Nanobody design against a Bacillales adhesin

Target sequence: MNVTSDAVEFLKSVVEEKGAEGIRFFKAGEGCCGPSFGLGLDPSQESDQIHQLDGLQLAVDAELKDSVDAITLDVEETPEGPQIVMLGGNAC

Starting nanobody: EVQLVESGGGLVQPGGSLTLSCAASGFISDINTMAWYRQAPGKKRELVAGINELIRPEYMDSVKGRFTISRDNAKNSVYLQMNSLRAEDTAVYYCAAISYDGGEYESYWGQGTLVTVSS

In silico complex, binder last:
């Protein structure tokens, strides 16, 4: 899994504002093209794969460890403000 | 227990518009993700659009630019604005929610609302 510098900086600001431990990459469900993914401010779980990215803790659900290698997290400006975009995850 | 109630389905002509609504009720501690799925007769259920607390909304390719998902956190509600409707959009549309309950994610589904796009 790759996380751009802009995405790391944005996520660090969100974690600090919310007072969270970090962010967690979790499995949201099954789609026609493999698992759907989500990000949340949930605490890490014991089985998670932990990444430290320039002061940001990113926990990856153990079920997802092989699925996230091709994914890049970037940040994109939207009319509602900056939001995370996942690149490289969809293969149908 | 969480209940999802869809509304806004109906019969519409091609090129028309509909707005689907989904209200979550019951005891809800934290809803992370809400989504719309659809299932046409004889086909597998497919993800139409999803909205998450951190990630930009996601859409299936065939609806990008025509459908817009939005969320009202104060009402625990999600909406699907469907514009430029086509016959291929005819399906039962289901609302889904994923809630985090202190260590486990739970998924919830509505009963569905029918959208028919026909001349």
């Amino acid at each position: 899994m790759n996380v751009t510098s802009d995405a790391v900086e944005f996520l660090k600001s969100v974690v600090e504002e919310k007072g969270a431990e970090g962010i967690r990459f979790f499995k949201a469900g099954e789609g026609c093209c493999g698992p759907s993914f989500g990000l949340g401010l949930d605490p890490s779980q014991e089985s998670d794969q932990i990444h430290q990215l320039d002061g940001l803790q990113l926990a990856v659900d153990a079920e997802l460890k092989d699925s996230v290698d091709a994914i890049t997290l970037d940040v994109e400006e939207t009319p509602e403000g900056p939001q995370i975009v996942m690149l490289g995850g969809n293969a149908c | 227990e969480v209940q999802l109630v869809e509304s806004g389905g109906g019969l519409v002509q091609p090129g028309g518009s509909l707005t689907l609504s989904c209200a979550a009720s019951g005891f809800i501690s934290d809803i992370n993700t809400m989504a719309w799925y659809r299932q046409a007769p004889g086909k597998k259920r497919e993800l139409v659009a999803g909205i998450n607390e951190l990630i930009r909304p996601e859409y299936m390719d065939s609806v990008k630019g025509r459908f817009t998902i939005s969320r009202d956190n104060a009402k625990n509600s999600v909406y699907l604005q469907m514009n430029s409707l086509r016959a291929e959009d005819t399906a039962v549309y289901y609302c889904a929610a994923i809630s985090y309950d202190g260590g486990e994610y739970e998924s919830y589904w509505g009963q569905g609302t029918l959208v028919t796009v026909s001349s």

The site lay mainly on the adhesin's strands, around F26, A28, G38 to G40 and Q83 to V85, with acidic groups at E76 and at D42 in an adjoining loop. The nanobody reached it through all three binding loops, CDR1 to CDR3. Numbering is sequential along each chain, not by an antibody scheme, and residues below are the nanobody's unless labelled as the target's. All structures and binding outcomes were computed, not measured. Each candidate was compared with its parent, the best design up to that point.

1. The predicted effect of E53→L, I55→L and I98→F on binding was negative. In the parent, E53 grazed target L39 to L41, I55 lay against target G38 and L39, and I98 met target A28. The candidate could not be placed reliably, so the lost charge, altered branching and added bulk all remained possible causes. The parent was kept.

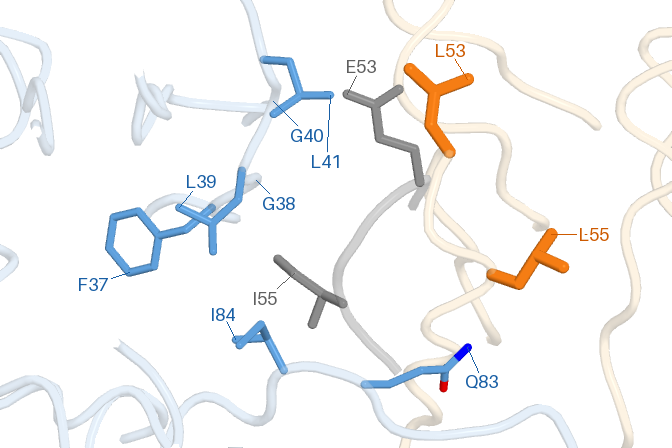
I55→L and E53→L, overlaid on the parent's pose near target G38 to L41, with old side chains gray, new ones orange and target residues blue. Each close-up shows one of several predicted models, with close polar atoms joined by dashes; the text follows the consensus of the predictions, so the two can differ.

2. Given N32→S, binding was expected to diminish. N32 in CDR1 had rested against target F26, and the shorter serine may have reached that ring less well, though no dependable pose emerged to show it. The change was dropped.

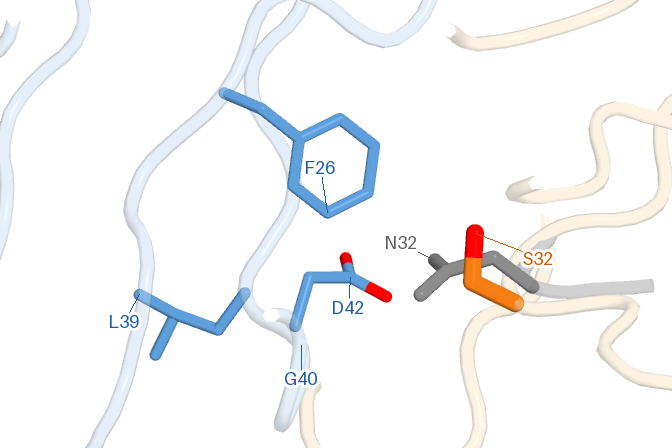
N32→S beside target F26, L39, G40 and D42.

3. There was reason to expect that N32→Y, I98→T and Y105→V together weakened binding. N32 and Y105 had both touched target F26, Y105 had hydrogen-bonded to target D42, and I98 had met target A28. The new complex was uncertain, and no single change could be blamed. None was kept.

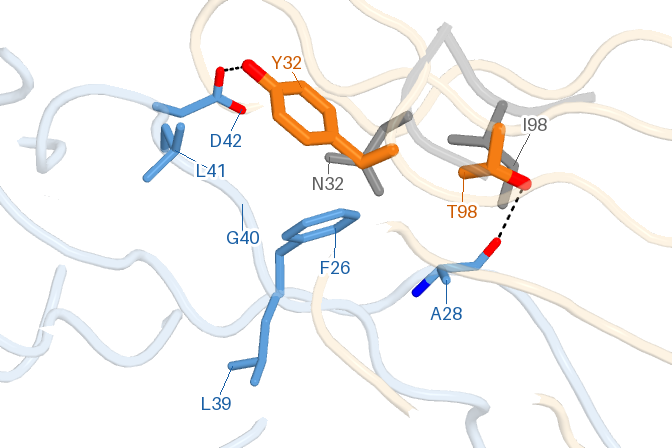
N32→Y and I98→T near target F26, A28 and D42.

4. Taken alone, Y105→F was predicted to loosen binding. Phenylalanine retained the ring that had lain against target F26 and D42 but lacked the hydroxyl that bonded to the latter. This suggested that a polar contact with target D42 mattered in this parent, although the candidate's pose was unresolved. Tyrosine stayed.

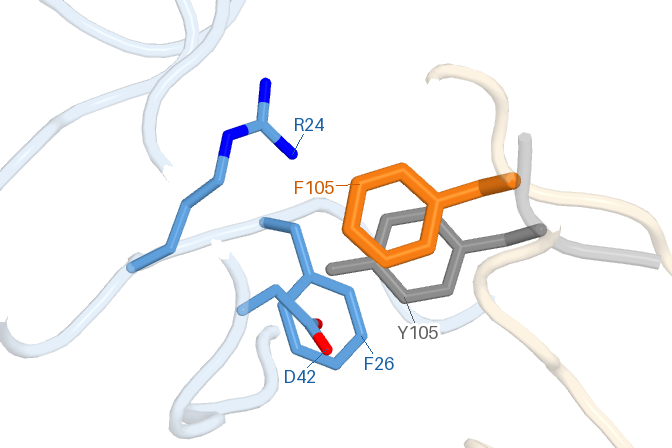
Y105→F beside target R24, F26 and D42.

5. The computed effect of R56→V was about neutral. Valine gave up the salt bridge to target E76 but kept the packing against target Q83 and V85 and the backbone hydrogen bond to target I84. New packing on that isoleucine, and a hydrogen bond from N32 to the target L39 backbone, may have compensated. The parent was retained.

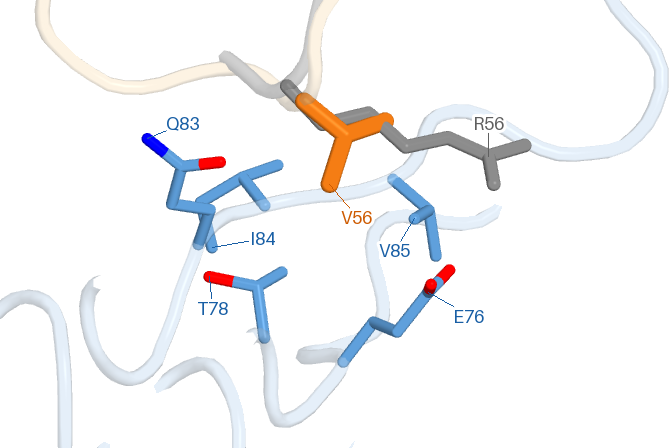
R56→V among target E76, Q83, I84 and V85.

6. With L54→V, expected binding was essentially unaltered. The smaller hydrophobic side chain still met target L39 and G40, which apparently sufficed. The backbone hydrogen bond to target I84 disappeared, while N32 gained one to the target L39 backbone. Leucine stayed.

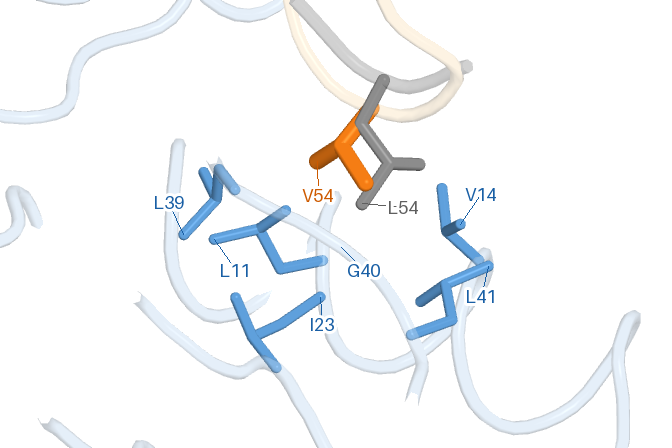
L54→V near target V14, I23, L39 and G40.

7. The prediction for E53→D, R56→H and Y100→D was weaker binding. E53 had only brushed the target, whereas R56 had paired with target E76 and Y100 had covered target D42 and P43. Removing a positive charge and adding a negative one plausibly suited this acidic surface poorly, but there was no reliable pose to check. All three were dropped.

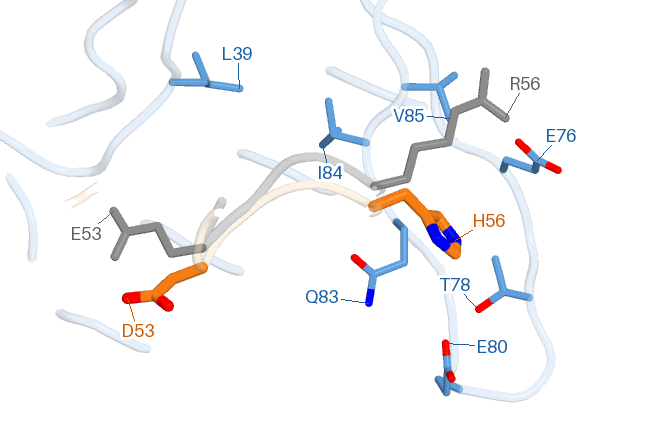
R56→H and E53→D with target L39, E76, Q83 and I84.

8. On its own, Y105→V was modelled as binding less tightly than the parent. Valine offered neither tyrosine's reach toward target F26 nor its hydrogen bond to target D42. Either loss could have mattered, as the complex was too uncertain to interpret. The parent stood.

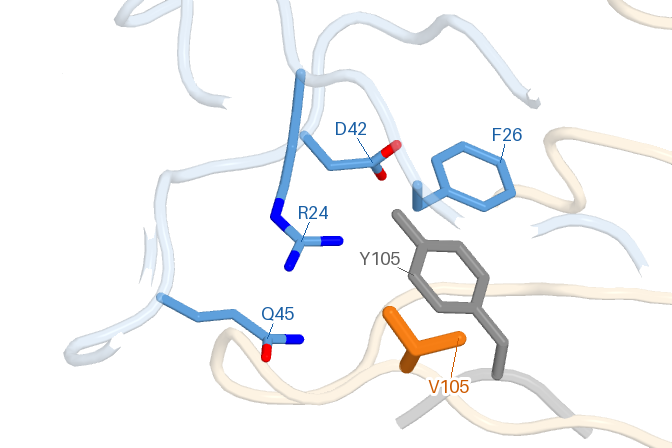
Y105→V near target R24, F26, D42 and Q45.

9. The predicted effect of Y100→T was roughly neutral. Threonine lost the contact with target P43 but still touched target D42 and hydrogen-bonded to it, while Y105 lost its own bond there. L54 left target G40, T33 reached target A28, and Y37 bonded to the target E30 backbone. Gains and losses seemed to cancel, and the change was not adopted.

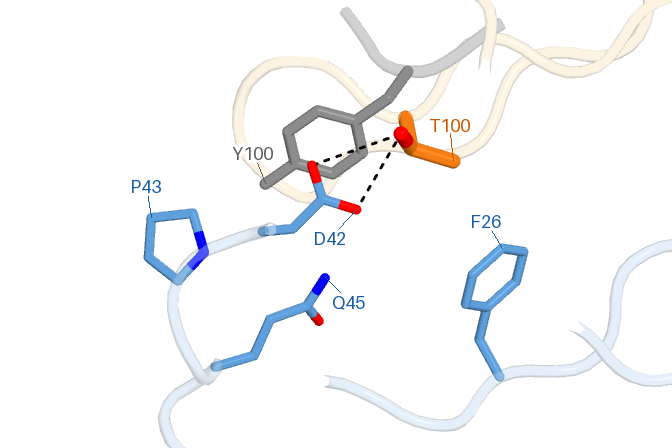
Y100→T beside target D42, P43 and Q45.

10. Given N32→K, binding was expected to improve greatly. Lysine preserved the contact with target F26 and added a salt bridge to target D42. Its long hydrocarbon stem and charged tip probably suited an aromatic ring next to an acid, particularly with the nanobody's own D30 close to that acid. Elsewhere, T33 met target A28, L47 met target G31 and E58 hydrogen-bonded to target S36, while L54 left target G40. This candidate became the parent.

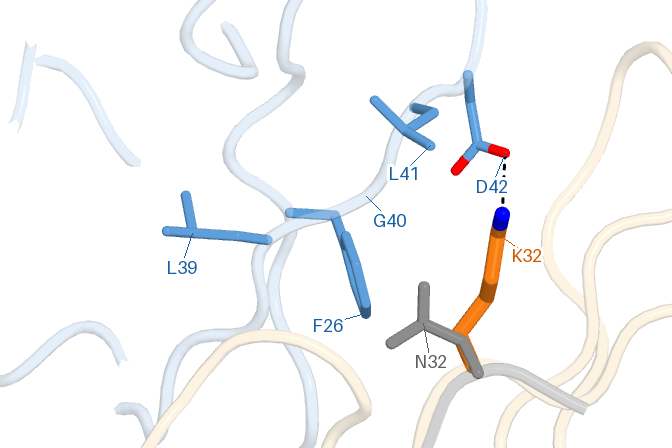
N32→K beside target F26, G40 and D42.

11. There was reason to expect that S107→T made binding neither stronger nor weaker. Neither residue held a lasting contact with the target, so the extra methyl group presumably had little to act on. Serine stayed.

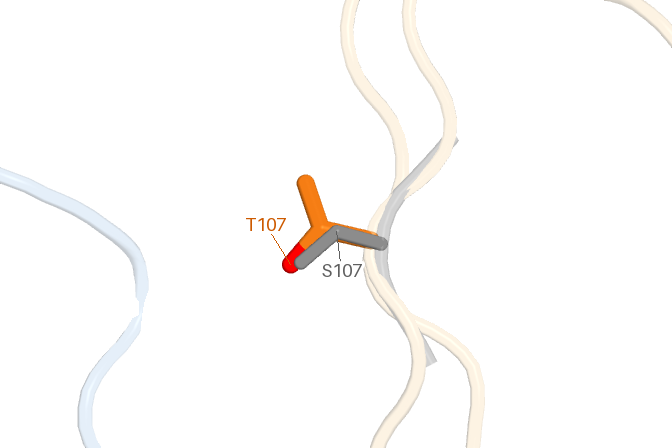
S107→T, with no target residue near enough to be drawn.

12. Taken alone, I55→K was predicted to bind far less tightly than the parent. Isoleucine had nestled against target G38, L39 and M86. A charge was probably costly on this nonpolar patch, although the lysine candidate yielded no trustworthy pose. The change was discarded.

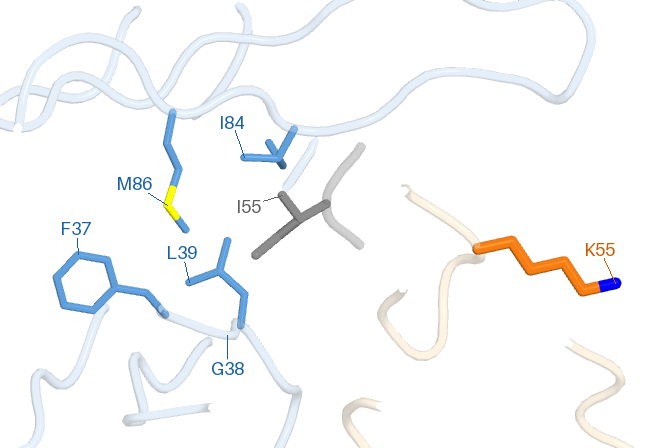
I55→K, overlaid on the parent's pose near target G38, L39, I84 and M86.

13. The computed effect of K32→S, S99→T and E104→G was strongly negative. K32 had engaged target F26 and D42, whereas S99 and E104 had no consistent target contacts. Losing lysine was the likeliest cause, but the changes were not separated and the new pose was uncertain. The parent was kept.

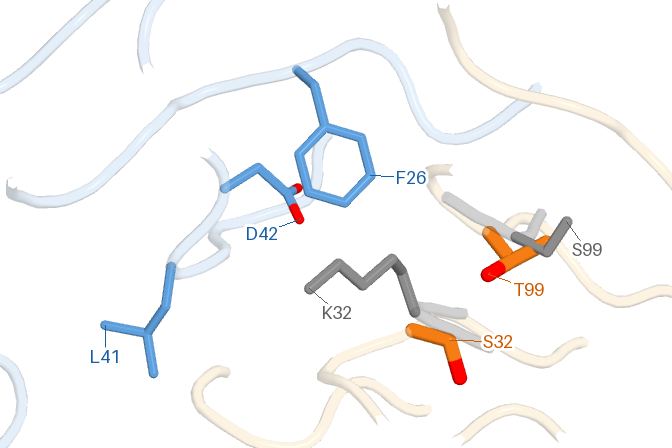
K32→S and S99→T near target F26, L41 and D42.

14. With Y105→L, expected binding was about the same. Leucine still lay against target F26 but lost tyrosine's hydrogen bonds to target R24 and D42, and Y100 slipped off target P43. Perhaps the hydroxyl mattered less once K32 held target D42, though phenylalanine and valine had been tried only in the earlier parent. Tyrosine was retained.

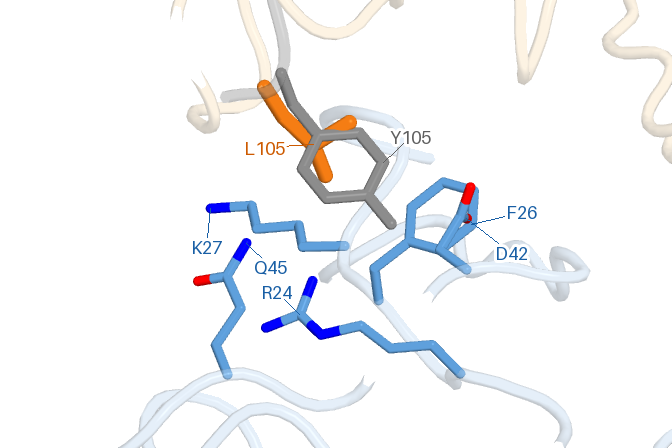
Y105→L beside target R24, F26 and D42.

15. The prediction for I98→V, G102→R and E106→V was stronger binding. V98 touched target A28 as isoleucine had, and positions 102 and 106 had no persistent target contact before or after, so the contacts did not explain the gain. A more positive CDR3 may have suited the acidic target. All three changes passed into the new parent.

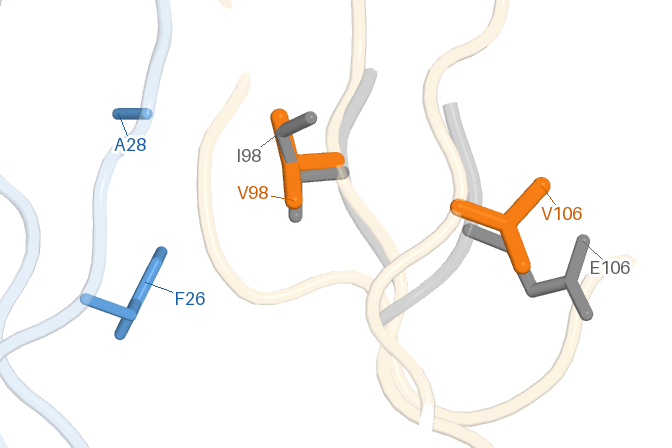
I98→V and E106→V with target F26 and A28.

16. As a single change, T33→N was predicted to tighten binding. Asparagine kept threonine's contact with target A28, and I55 gained packing against target I84. The benefit may have come indirectly through the seating of CDR2, since position 33 itself showed no new interaction. The change was carried forward.

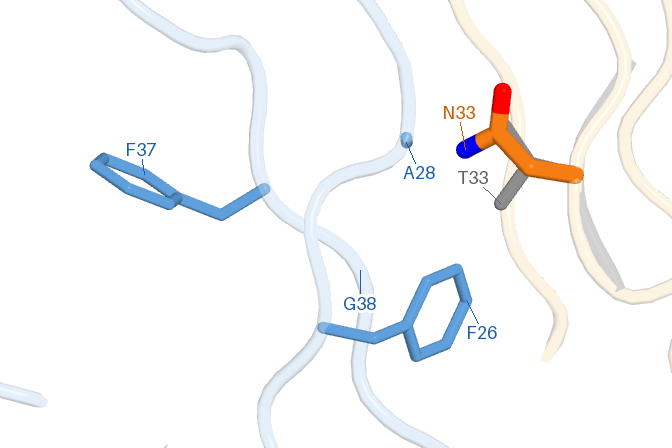
T33→N near target F26, A28, F37 and G38.

17. The modelled effect of R56→Y, P57→N and Y100→R was negative. Y56 kept the backbone bond to target I84 and lay against target T78 and Q83, but lost the salt bridge to target E76. N57 lost proline's faint touch on target Q83, and R100 met target D42 but not P43. Elsewhere, N52 reached target G38, and E53 bonded to the target L41 backbone while approaching the like charge of target D42. Y37, L47 and L54 lost their links to target E30, G31 and I84, respectively. Since R56→V had tolerated losing the salt bridge, this wider rearrangement seemed the likelier cause. The parent stood.

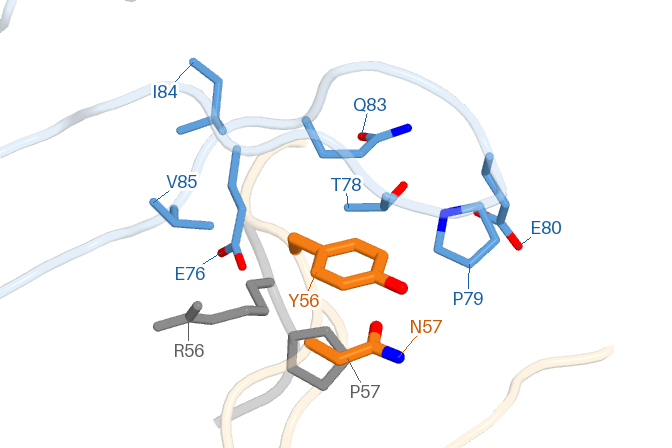
R56→Y and P57→N near target E76, T78, Q83 and I84.

The best design was candidate 16, carrying N32→K, T33→N, I98→V, G102→R and E106→V. Its interface was modelled with confidence, and it was predicted to bind far better than the starting nanobody.

Final nanobody: EVQLVESGGGLVQPGGSLTLSCAASGFISDIKNMAWYRQAPGKKRELVAGINELIRPEYMDSVKGRFTISRDNAKNSVYLQMNSLRAEDTAVYYCAAVSYDRGEYVSYWGQGTLVTVSS

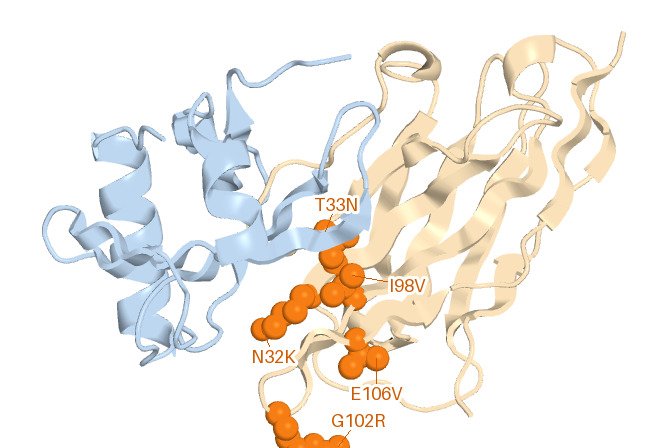
The whole final complex, with the target pale blue, the nanobody pale orange and side chains that differ from the start as orange spheres.

The predictions favored a binder that engaged target F26 and D42 together. Lysine at 32 did so with a long stem and a positive tip, supported by tyrosine at 105, where leucine was also tolerated once K32 was present. Position 100 accepted tyrosine or threonine beside target D42. In CDR2, the favored design placed hydrophobic side chains at 54 and 55 against target L39, with I55 extending to target I84 and M86. Positions 54 and 56 made backbone hydrogen bonds to target I84, while the R56 salt bridge appeared replaceable. Asparagine was preferred to threonine at 33, next to target A28, and V98, R102 and V106 were supported only as a set. The predictions argued against lysine on the nonpolar patch at 55, serine at 32 and, at least without K32, phenylalanine or valine at 105.